Researcher: The target is a DUF3194 domain-containing protein from the TACK group: METVEDIGLPELTSEQIEELCSVAEEAARKHVLSKVSPKRIESLNISVETEGTKPVTITVDVEVSLSPIMKNFNVEKLADEAVKEAFSSVEKYLRELKCQSEK

The starting antibody Fv, with heavy chain (HC) and light chain (LC) each numbered sequentially, is: VH: EVQLQQSGPELVKPGASVKMSCKASGYILKGDTIHWVKQKPGQGLEWIGYIFLFQGLAKYNEKFKGKATLTSDKSSSTAYMELSSLTSEDSAVYYCARYNIHIYWGQGTLVTVSA VL: DIVMTQSPATLSVTPGDRVSLSCRASQSIDEFLHWYRQKSHESPRLLIKYADLLESGIPSRFSGSGSGSDFTLSINSVEPEDVGVYYCQNTLTRVLTFGSGTKLEIK

Structure prediction before any mutation:
């Protein structure tokens, strides 16, 4: 679980928070599917929650369950990587918003 | 053992709105999405959008922005779709589908728009 | 947007025939393709996941193949209950794009 600190943006709108959550979820999902065939995934749960308005805290949780044939695969590492990709994409989105707002 | 129960058929007048429901039975995973799909009589399947059942975050097919509004109530495991400014082109069966990595379909809701 | 093209539009067969249905994506979707059968007055039924993975409870006469942009659904011995419309679906993203369908009929 990781959080995003306030980086100098004004208070985010509800639409921006929804888009931010979508960006995070899509990045995490894309990362998991780039590393493991969906045929080997029994369940994939990606949850993105927000709390507060200034600062906005974003929580990303990734849970992956793989087929027994994948018994030596490091699921915890995959989940951690997916969370990191989600926050990398969130940071990129926030920078783009900051750039637009400064024009 | 996932089942989706959709609300019953609707007969509505042009210009009105209709709101239909899709209730998921079983435990809700935070990543679960409910997709909505339109099928006019004798025609194919057209994706409307999806909503994250727990978070309430929705994404829309551009064609349906302004026509469809997706909401959810995580306490009842129910997703909703409202269609506004109905015309005869909105007469169709509307399916919901639960998607996480596996997909399950509801039985459909028939909407008939008649003057 | 990715366009899914199915052929033929209609296929008339005799029980016991081996048939193949085609689906083509306008750009590569790797293995991210599902196949459905929709019987009259019913919801779509998932048959094949991710190009070639048979869904639980689906008879082994159904199989899928292909990757990238060209995909095939095969039925090795058609039964009367297989009548319906078959759809392919792009699952590369959460935007669900369907083909126009292939109607399977019994002569």
């Amino acid at each position: 679980m990781e959080t995003v600190e306030d980086i100098g943006l004004p208070e985010l709108t509800s639409e921006q928070i929804e888009e931010l959550c979508s960006v995070a979820e899509e990045a995490a999902r894309k990362h998991v599917l780039s590393k493991v065939s969906p045929k080997r995934i029994e369940s994939l749960n990606i949850s993105v929650e927000t709390e507060g308005t200034k600062p906005v805290t974003i929580t990303v949780d990734v849970e992956v369950s793989l087929s027994p044939i994948m018994k030596n695969f490091n699921v915890e590492k995959l989940a951690d990587e997916a969370v990191k990709e989600a926050f990398s994409s969130v940071e990129k989105y926030l920078r783009e918003l900051k750039c637009q707002s400064e024009k | 053992e996932v089942q989706l129960q959709q609300s019953g058929p609707e007969l509505v007048k042009p210009g009105a709105s209709v709101k239909m429901s899709c209730k998921a039975s079983g435990y809700i995973l935070k990543g679960d999405t409910i997709h909505w799909v339109k099928q006019k009589p004798g025609q194919g399947l057209e994706w409307i959008g999806y909503i994250f059942l727990f978070q309430g975050l929705a994404k829309y097919n551009e064609k349906f922005k302004g026509k469809a509004t997706l909401t959810s109530d995580k306490s009842s495991s129910t997703a909703y779709m409202e269609l506004s400014s109905l015309t005869s082109e909105d007469s169709a069966v509307y399916y919901c589908a639960r998607y996480n990595i596996h997909i399950y379909w509801g039985q459909g809701t028939l909407v008939t728009v008649s003057a | 947007d990715i366009v899914m093209t199915q052929s033929p539009a209609t296929l008339s067969v005799t029980p016991g025939d081996r048939v193949s249905l085609s689906c083509r994506a306008s750009q590569s979707i790797d293995e991210f393709l599902h196949w459905y059968r929709q019987k009259s007055h019913e919801s779509p039924r998932l048959l094949i996941k991710y190009a070639d993975l048979l869904e639980s409870g689906i008879p082994s006469r159904f199989s899928g193949s292909g990757s990238g942009s060209d995909f095939t659904l095969s039925i090795n011995s058609v039964e009367p209950e297989d009548v319906g419309v078959y759809y392919c679906q792009n699952t590369l993203t959460r935007v669900l794009t369907f083909g126009s369908g292939t109607k399977l009929e019994i002569k």

Modeller: All structures and binding effects here come from computation, not measurement.

Researcher: What happens with HC phenylalanine 52 to arginine plus LC threonine 91 to alanine?

Modeller: Computed binding goes up sharply, and this mutant becomes the template. In CDR-H2, Phe52 only packs against the target's Glu25, whereas Arg52 forms salt bridges with Glu18 and Glu25, hydrogen-bonds to Ser22 and touches Cys21. HC Tyr50 also gains hydrogen bonds to Glu18 and Ser22. LC Ala91 gives up a faint contact with target Arg29. Arginine plausibly suits this acidic helix, though the two replacements aren't separated.

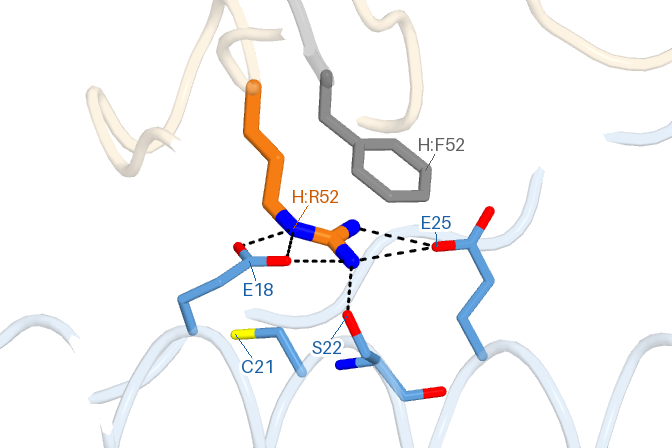
HC phenylalanine 52 to arginine near target Glu18, Cys21, Ser22 and Glu25, with the old side chain gray, the new one orange and target residues blue. Throughout, dashed lines are the polar contacts of just the one model drawn; the text counts only contacts that most of the models share.

Researcher: And HC leucine 29 to glutamine?

Modeller: Predicted binding is essentially unchanged, so the template stays. This CDR-H1 position still rests against target Asn45 and adds a hydrogen bond to Glu63, while HC Asp32 gains one to Asn45. The extra bonds may only replace ones made with water.

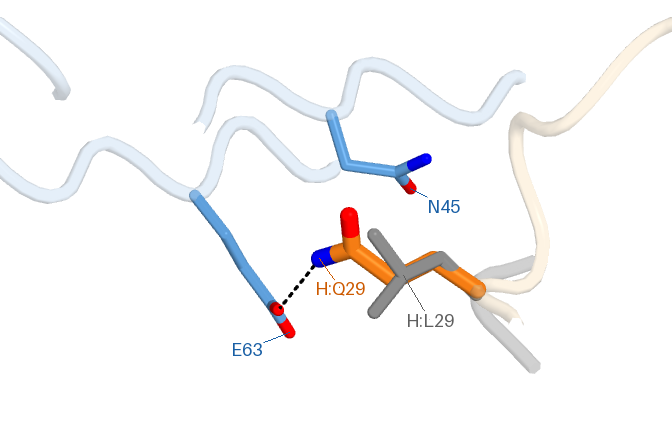
HC leucine 29 to glutamine, with target Asn45 and Glu63.

Researcher: What about HC threonine 33 to leucine, LC phenylalanine 32 to leucine and LC leucine 96 to threonine?

Modeller: The predicted effect is positive, and all three are carried forward. HC Leu33 now grazes target Glu25. In CDR-L1, the phenylalanine's packing on target Leu33 gives way to light contact with Leu33 and Pro38. LC position 96 has no steady contact either way, while LC Arg94 gains packing on target Arg29. These small changes don't clearly explain the gain.

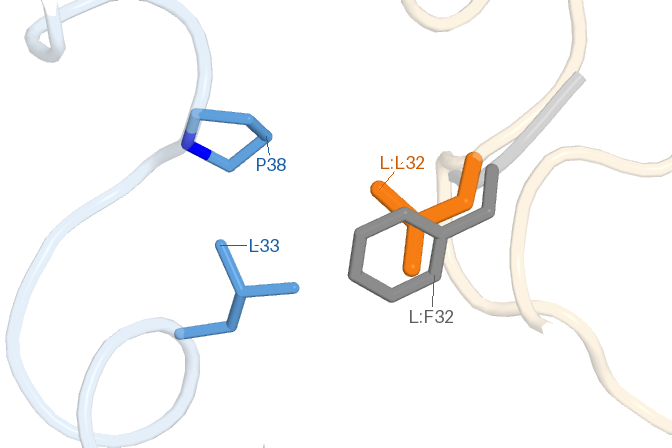
LC phenylalanine 32 to leucine, with target Leu33 and Pro38.

Researcher: How does HC glycine 31 to aspartate fare?

Modeller: Predicted affinity is lower, and the template is kept. Gly31 makes a backbone hydrogen bond to Asn45 on a target strand. Aspartate loses it, sitting against Ile46 with its negative charge near Glu25. Both the missing bond and the repulsion probably count.

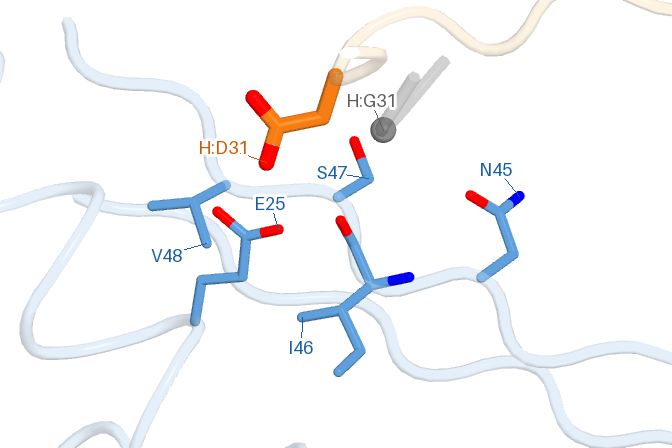
HC glycine 31 to aspartate, with target Glu25, Asn45 and Ile46.

Researcher: Take HC tyrosine 50 to valine, arginine 52 to phenylalanine and lysine 59 to arginine.

Modeller: Computed binding drops steeply, so none is kept. Val50 loses the tyrosine's hydrogen bonds to target Glu18 and Ser22. Phe52 touches Cys21 but cannot form the arginine's salt bridges. Arg59 preserves the lysine's salt bridge to Glu19, so the other two replacements are likelier causes.

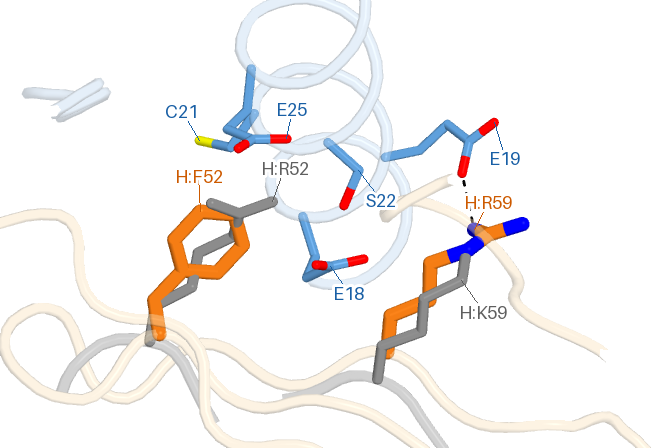
HC arginine 52 to phenylalanine and lysine 59 to arginine, with target Glu18, Glu19, Cys21, Ser22 and Glu25.

Researcher: What does HC arginine 52 to leucine do alone?

Modeller: It is expected to reduce affinity, and Arg52 stays. Leucine makes no steady target contact, giving up both salt bridges, the Ser22 hydrogen bond and the packing on Cys21. A short, branched side chain may not reach the helix.

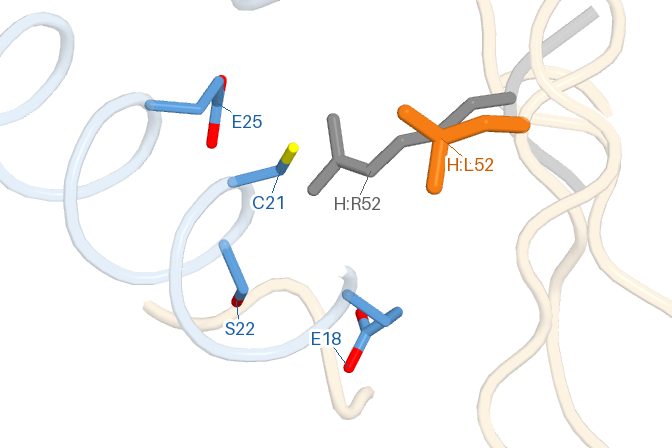
HC arginine 52 to leucine, with target Glu18, Cys21, Ser22 and Glu25.

Researcher: And LC tyrosine 50 to asparagine with LC aspartate 52 to serine?

Modeller: The predicted effect is strongly negative, so the template stands. In CDR-L2, Tyr50 lies against target Pro38 and Lys39, and Asp52 pairs with the lysine's charge. Asn50 contacts only Pro38, and Ser52 merely brushes Lys39. Losing both aromatic packing and a salt bridge probably loosens the hold on this short helix.

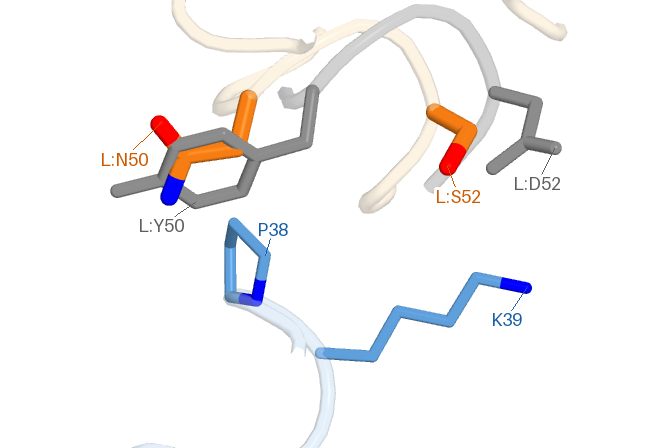
LC tyrosine 50 to asparagine and aspartate 52 to serine, with target Pro38 and Lys39.

Researcher: What about HC tyrosine 50 to glutamine, leucine 57 to asparagine and asparagine 100 to tyrosine?

Modeller: Predicted binding is greatly reduced, and the mutant is dropped. In the template, Tyr50 bonds to target Glu18 and Ser22, Leu57 packs against Ile17 and Glu18, and Asn100 in CDR-H3 bonds to the Leu44 backbone. The mutant can't be placed reliably on the target, so its contacts offer no explanation.

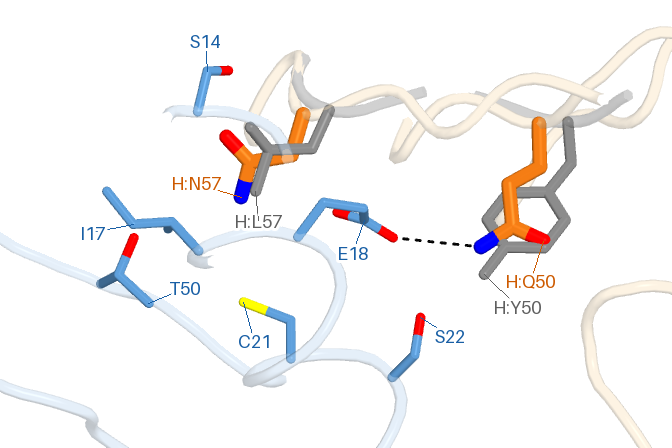
HC leucine 57 to asparagine and tyrosine 50 to glutamine, with target Ile17, Glu18, Cys21 and Ser22.

Researcher: How about HC glycine 31 to glutamine with LC glutamate 31 to histidine?

Modeller: Predicted affinity is much lower, and neither is retained. HC Gln31 trades the backbone bond to target Asn45 for packing on Ile46, and HC Asn100 loses its bond to Leu44. LC position 31 only skims the target, at Ser37, Pro38 and Lys39 before and at Leu33 and Pro38 after. A disturbed fit along the strand seems the likelier cause.

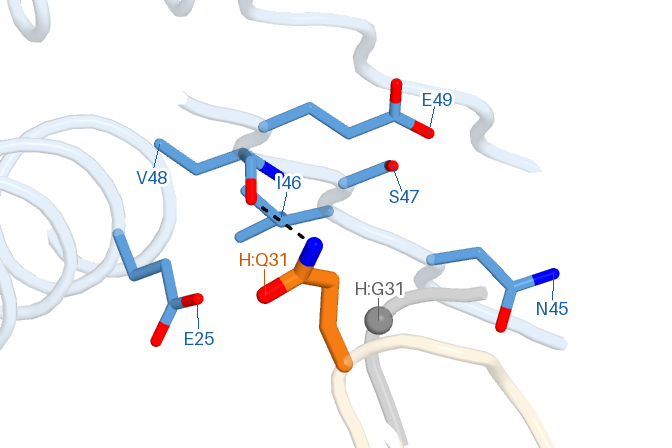
HC glycine 31 to glutamine, with target Asn45, Ile46 and Ser47.

Researcher: Consider HC glycine 31 to serine, glutamine 55 to leucine and histidine 102 to glutamine.

Modeller: Computed binding goes down sharply, leaving the template in place. Even the small serine loses the backbone bond to target Asn45, and Gln102 loses the histidine's bond to the Glu42 backbone. Position 55 has only glancing contacts near Val48 either way. Two missing bonds along one strand could explain the drop.

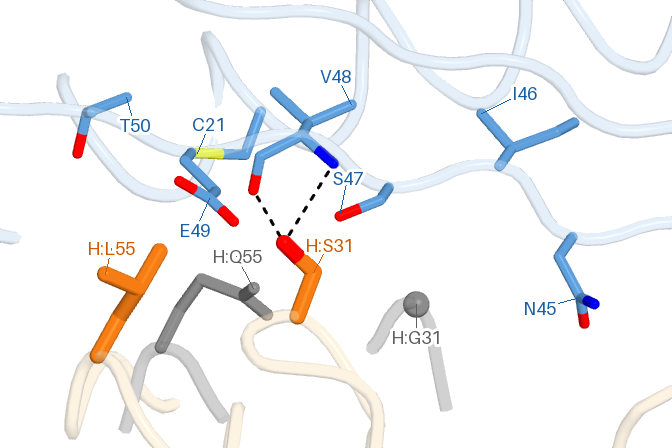
HC glycine 31 to serine and glutamine 55 to leucine, with target Cys21, Asn45, Ser47 and Val48.

Researcher: And HC arginine 52 to methionine?

Modeller: Predicted binding is about the same, and arginine is kept. Methionine loses the salt bridges and hydrogen bond but, unlike leucine, still packs on target Cys21. LC Arg94 also picks up a salt bridge to Glu18, which may compensate. Charge at HC 52 therefore looks dispensable when a long, flexible side chain fills the space.

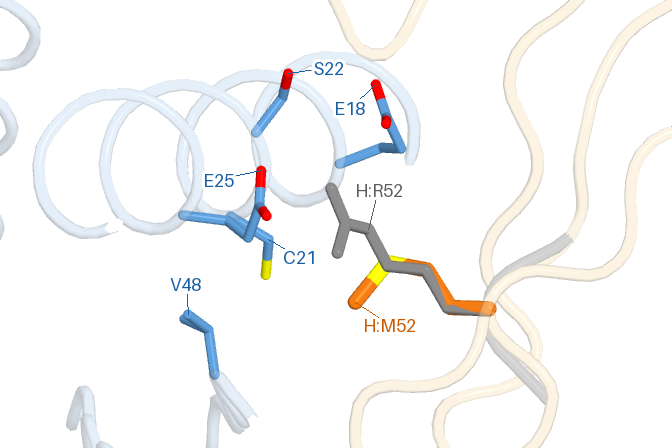
HC arginine 52 to methionine, with target Glu18, Cys21, Ser22 and Glu25.

Researcher: What follows from HC tyrosine 99 to phenylalanine?

Modeller: This replacement is expected to enhance affinity, and it joins the template. Neither ring makes steady target contact from this CDR-H3 position. However, LC Ala91 and Leu92 gain backbone hydrogen bonds to target Arg29, and LC Thr93 packs against Glu26. Removing the hydroxyl may act indirectly, letting CDR-L3 settle against the helix.

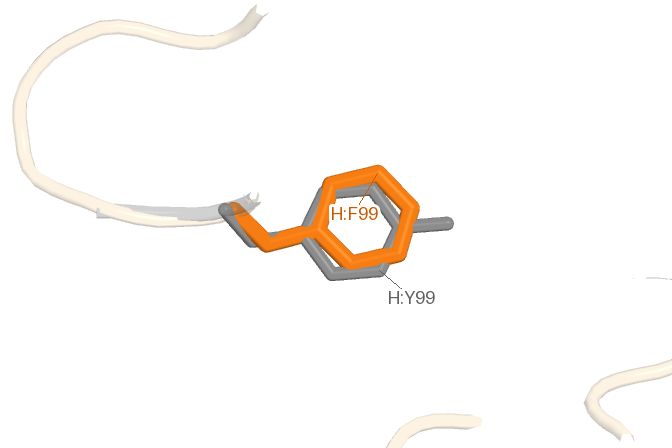
HC tyrosine 99 to phenylalanine, with no target residue near enough to draw.

Researcher: What about HC glycine 31 to threonine, tyrosine 50 to lysine and isoleucine 101 to asparagine?

Modeller: The predicted effect is large and negative, so all are discarded. Lys50 swaps the tyrosine's contacts with target Glu18 for a salt bridge and bonds to Ser22. Asn101 bonds to Leu44 and Asn45 but loses the isoleucine's packing from Ile41 to Ser43, and Thr31 rests on Ser47. The antibody shifts, and the strand bonds from HC positions 31, 100 and 102 disappear. The new polar contacts apparently don't compensate.

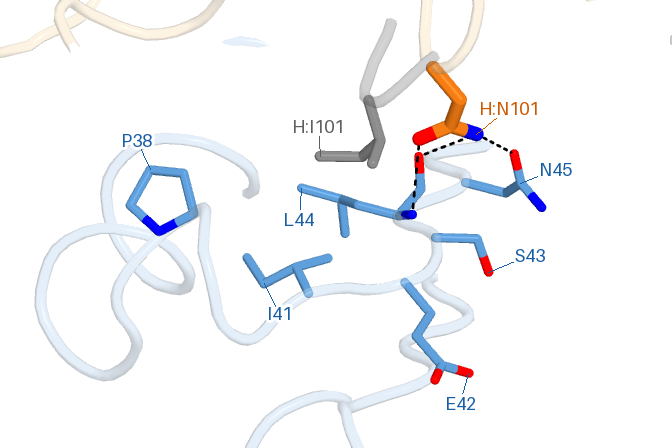
HC isoleucine 101 to asparagine, with target Ile41 through Asn45.

Researcher: And HC glycine 31 to glutamine, HC isoleucine 101 to valine and LC aspartate 52 to tryptophan?

Modeller: Predicted affinity is far lower, and the template holds. Gln31 hydrogen-bonds to target Asn45, but the glycine's backbone bond is gone. The shorter Val101 only skims Ile41 through Leu44, where isoleucine packs, and LC Trp52 lies against Lys39 without a salt bridge. Any of these could contribute.

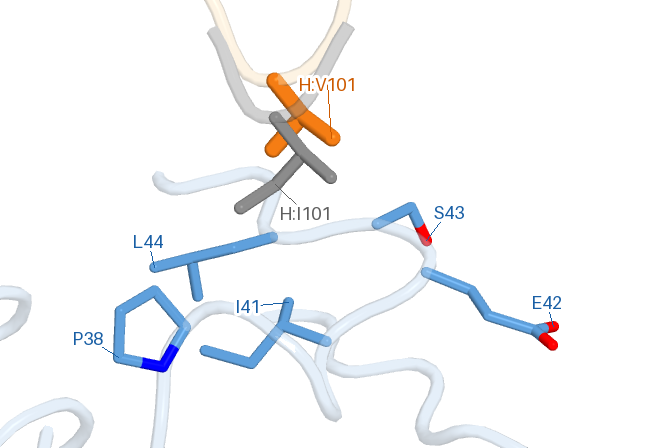
HC isoleucine 101 to valine, with target Ile41 through Leu44.

Researcher: How does HC isoleucine 101 to glutamate fare?

Modeller: Computed binding hardly moves, so isoleucine stays. Glutamate keeps the packing from target Ile41 through Leu44 and bonds to the Leu44 backbone, while HC Asn100 loses its own bond there. Covering this stretch may matter more than being hydrophobic.

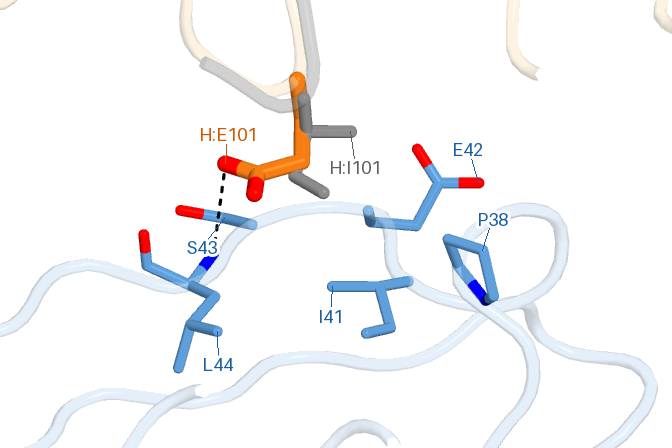
HC isoleucine 101 to glutamate, with target Ile41 through Leu44.

Researcher: Which design comes out best?

Modeller: The template with HC Leu33, Arg52 and Phe99 and LC Leu32, Ala91 and Thr96. Its modelled interface is confident, and its predicted affinity is much higher than at the start: VH: EVQLQQSGPELVKPGASVKMSCKASGYILKGDLIHWVKQKPGQGLEWIGYIRLFQGLAKYNEKFKGKATLTSDKSSSTAYMELSSLTSEDSAVYYCARFNIHIYWGQGTLVTVSA VL: DIVMTQSPATLSVTPGDRVSLSCRASQSIDELLHWYRQKSHESPRLLIKYADLLESGIPSRFSGSGSGSDFTLSINSVEPEDVGVYYCQNALTRVTTFGSGTKLEIK

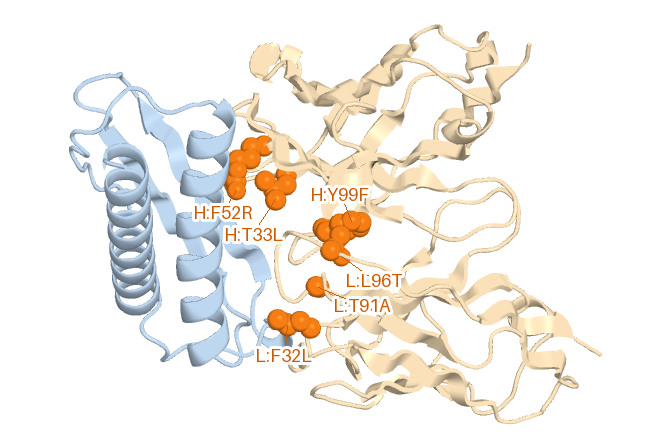
The final complex, target pale blue and binder pale orange, with side chains that differ from the start as orange spheres.

Researcher: What does this target want from a binder?

Modeller: Along the target's acidic helix, the predictions favor a long, flexible side chain at HC 52, arginine or methionine rather than leucine. Beside it, HC Tyr50, Leu57 and Lys59 engage Ile17, Glu18 and Glu19. CDR-L3 meets Glu25, Glu26 and Arg29, apparently helped by phenylalanine at HC 99.

At the target's strand, they favor glycine at HC 31, hydrogen bonds to the Glu42 and Leu44 backbone, and a side chain at HC 101 that covers Ile41 through Leu44. At target Pro38 and Lys39, they favor an aromatic LC 50 with an acidic LC 52.

They argue against replacing HC Gly31 or Tyr50, or removing the charge partner of target Lys39, though most of that evidence comes from combined replacements. Extra hydrogen bonds alone don't reliably improve predicted binding.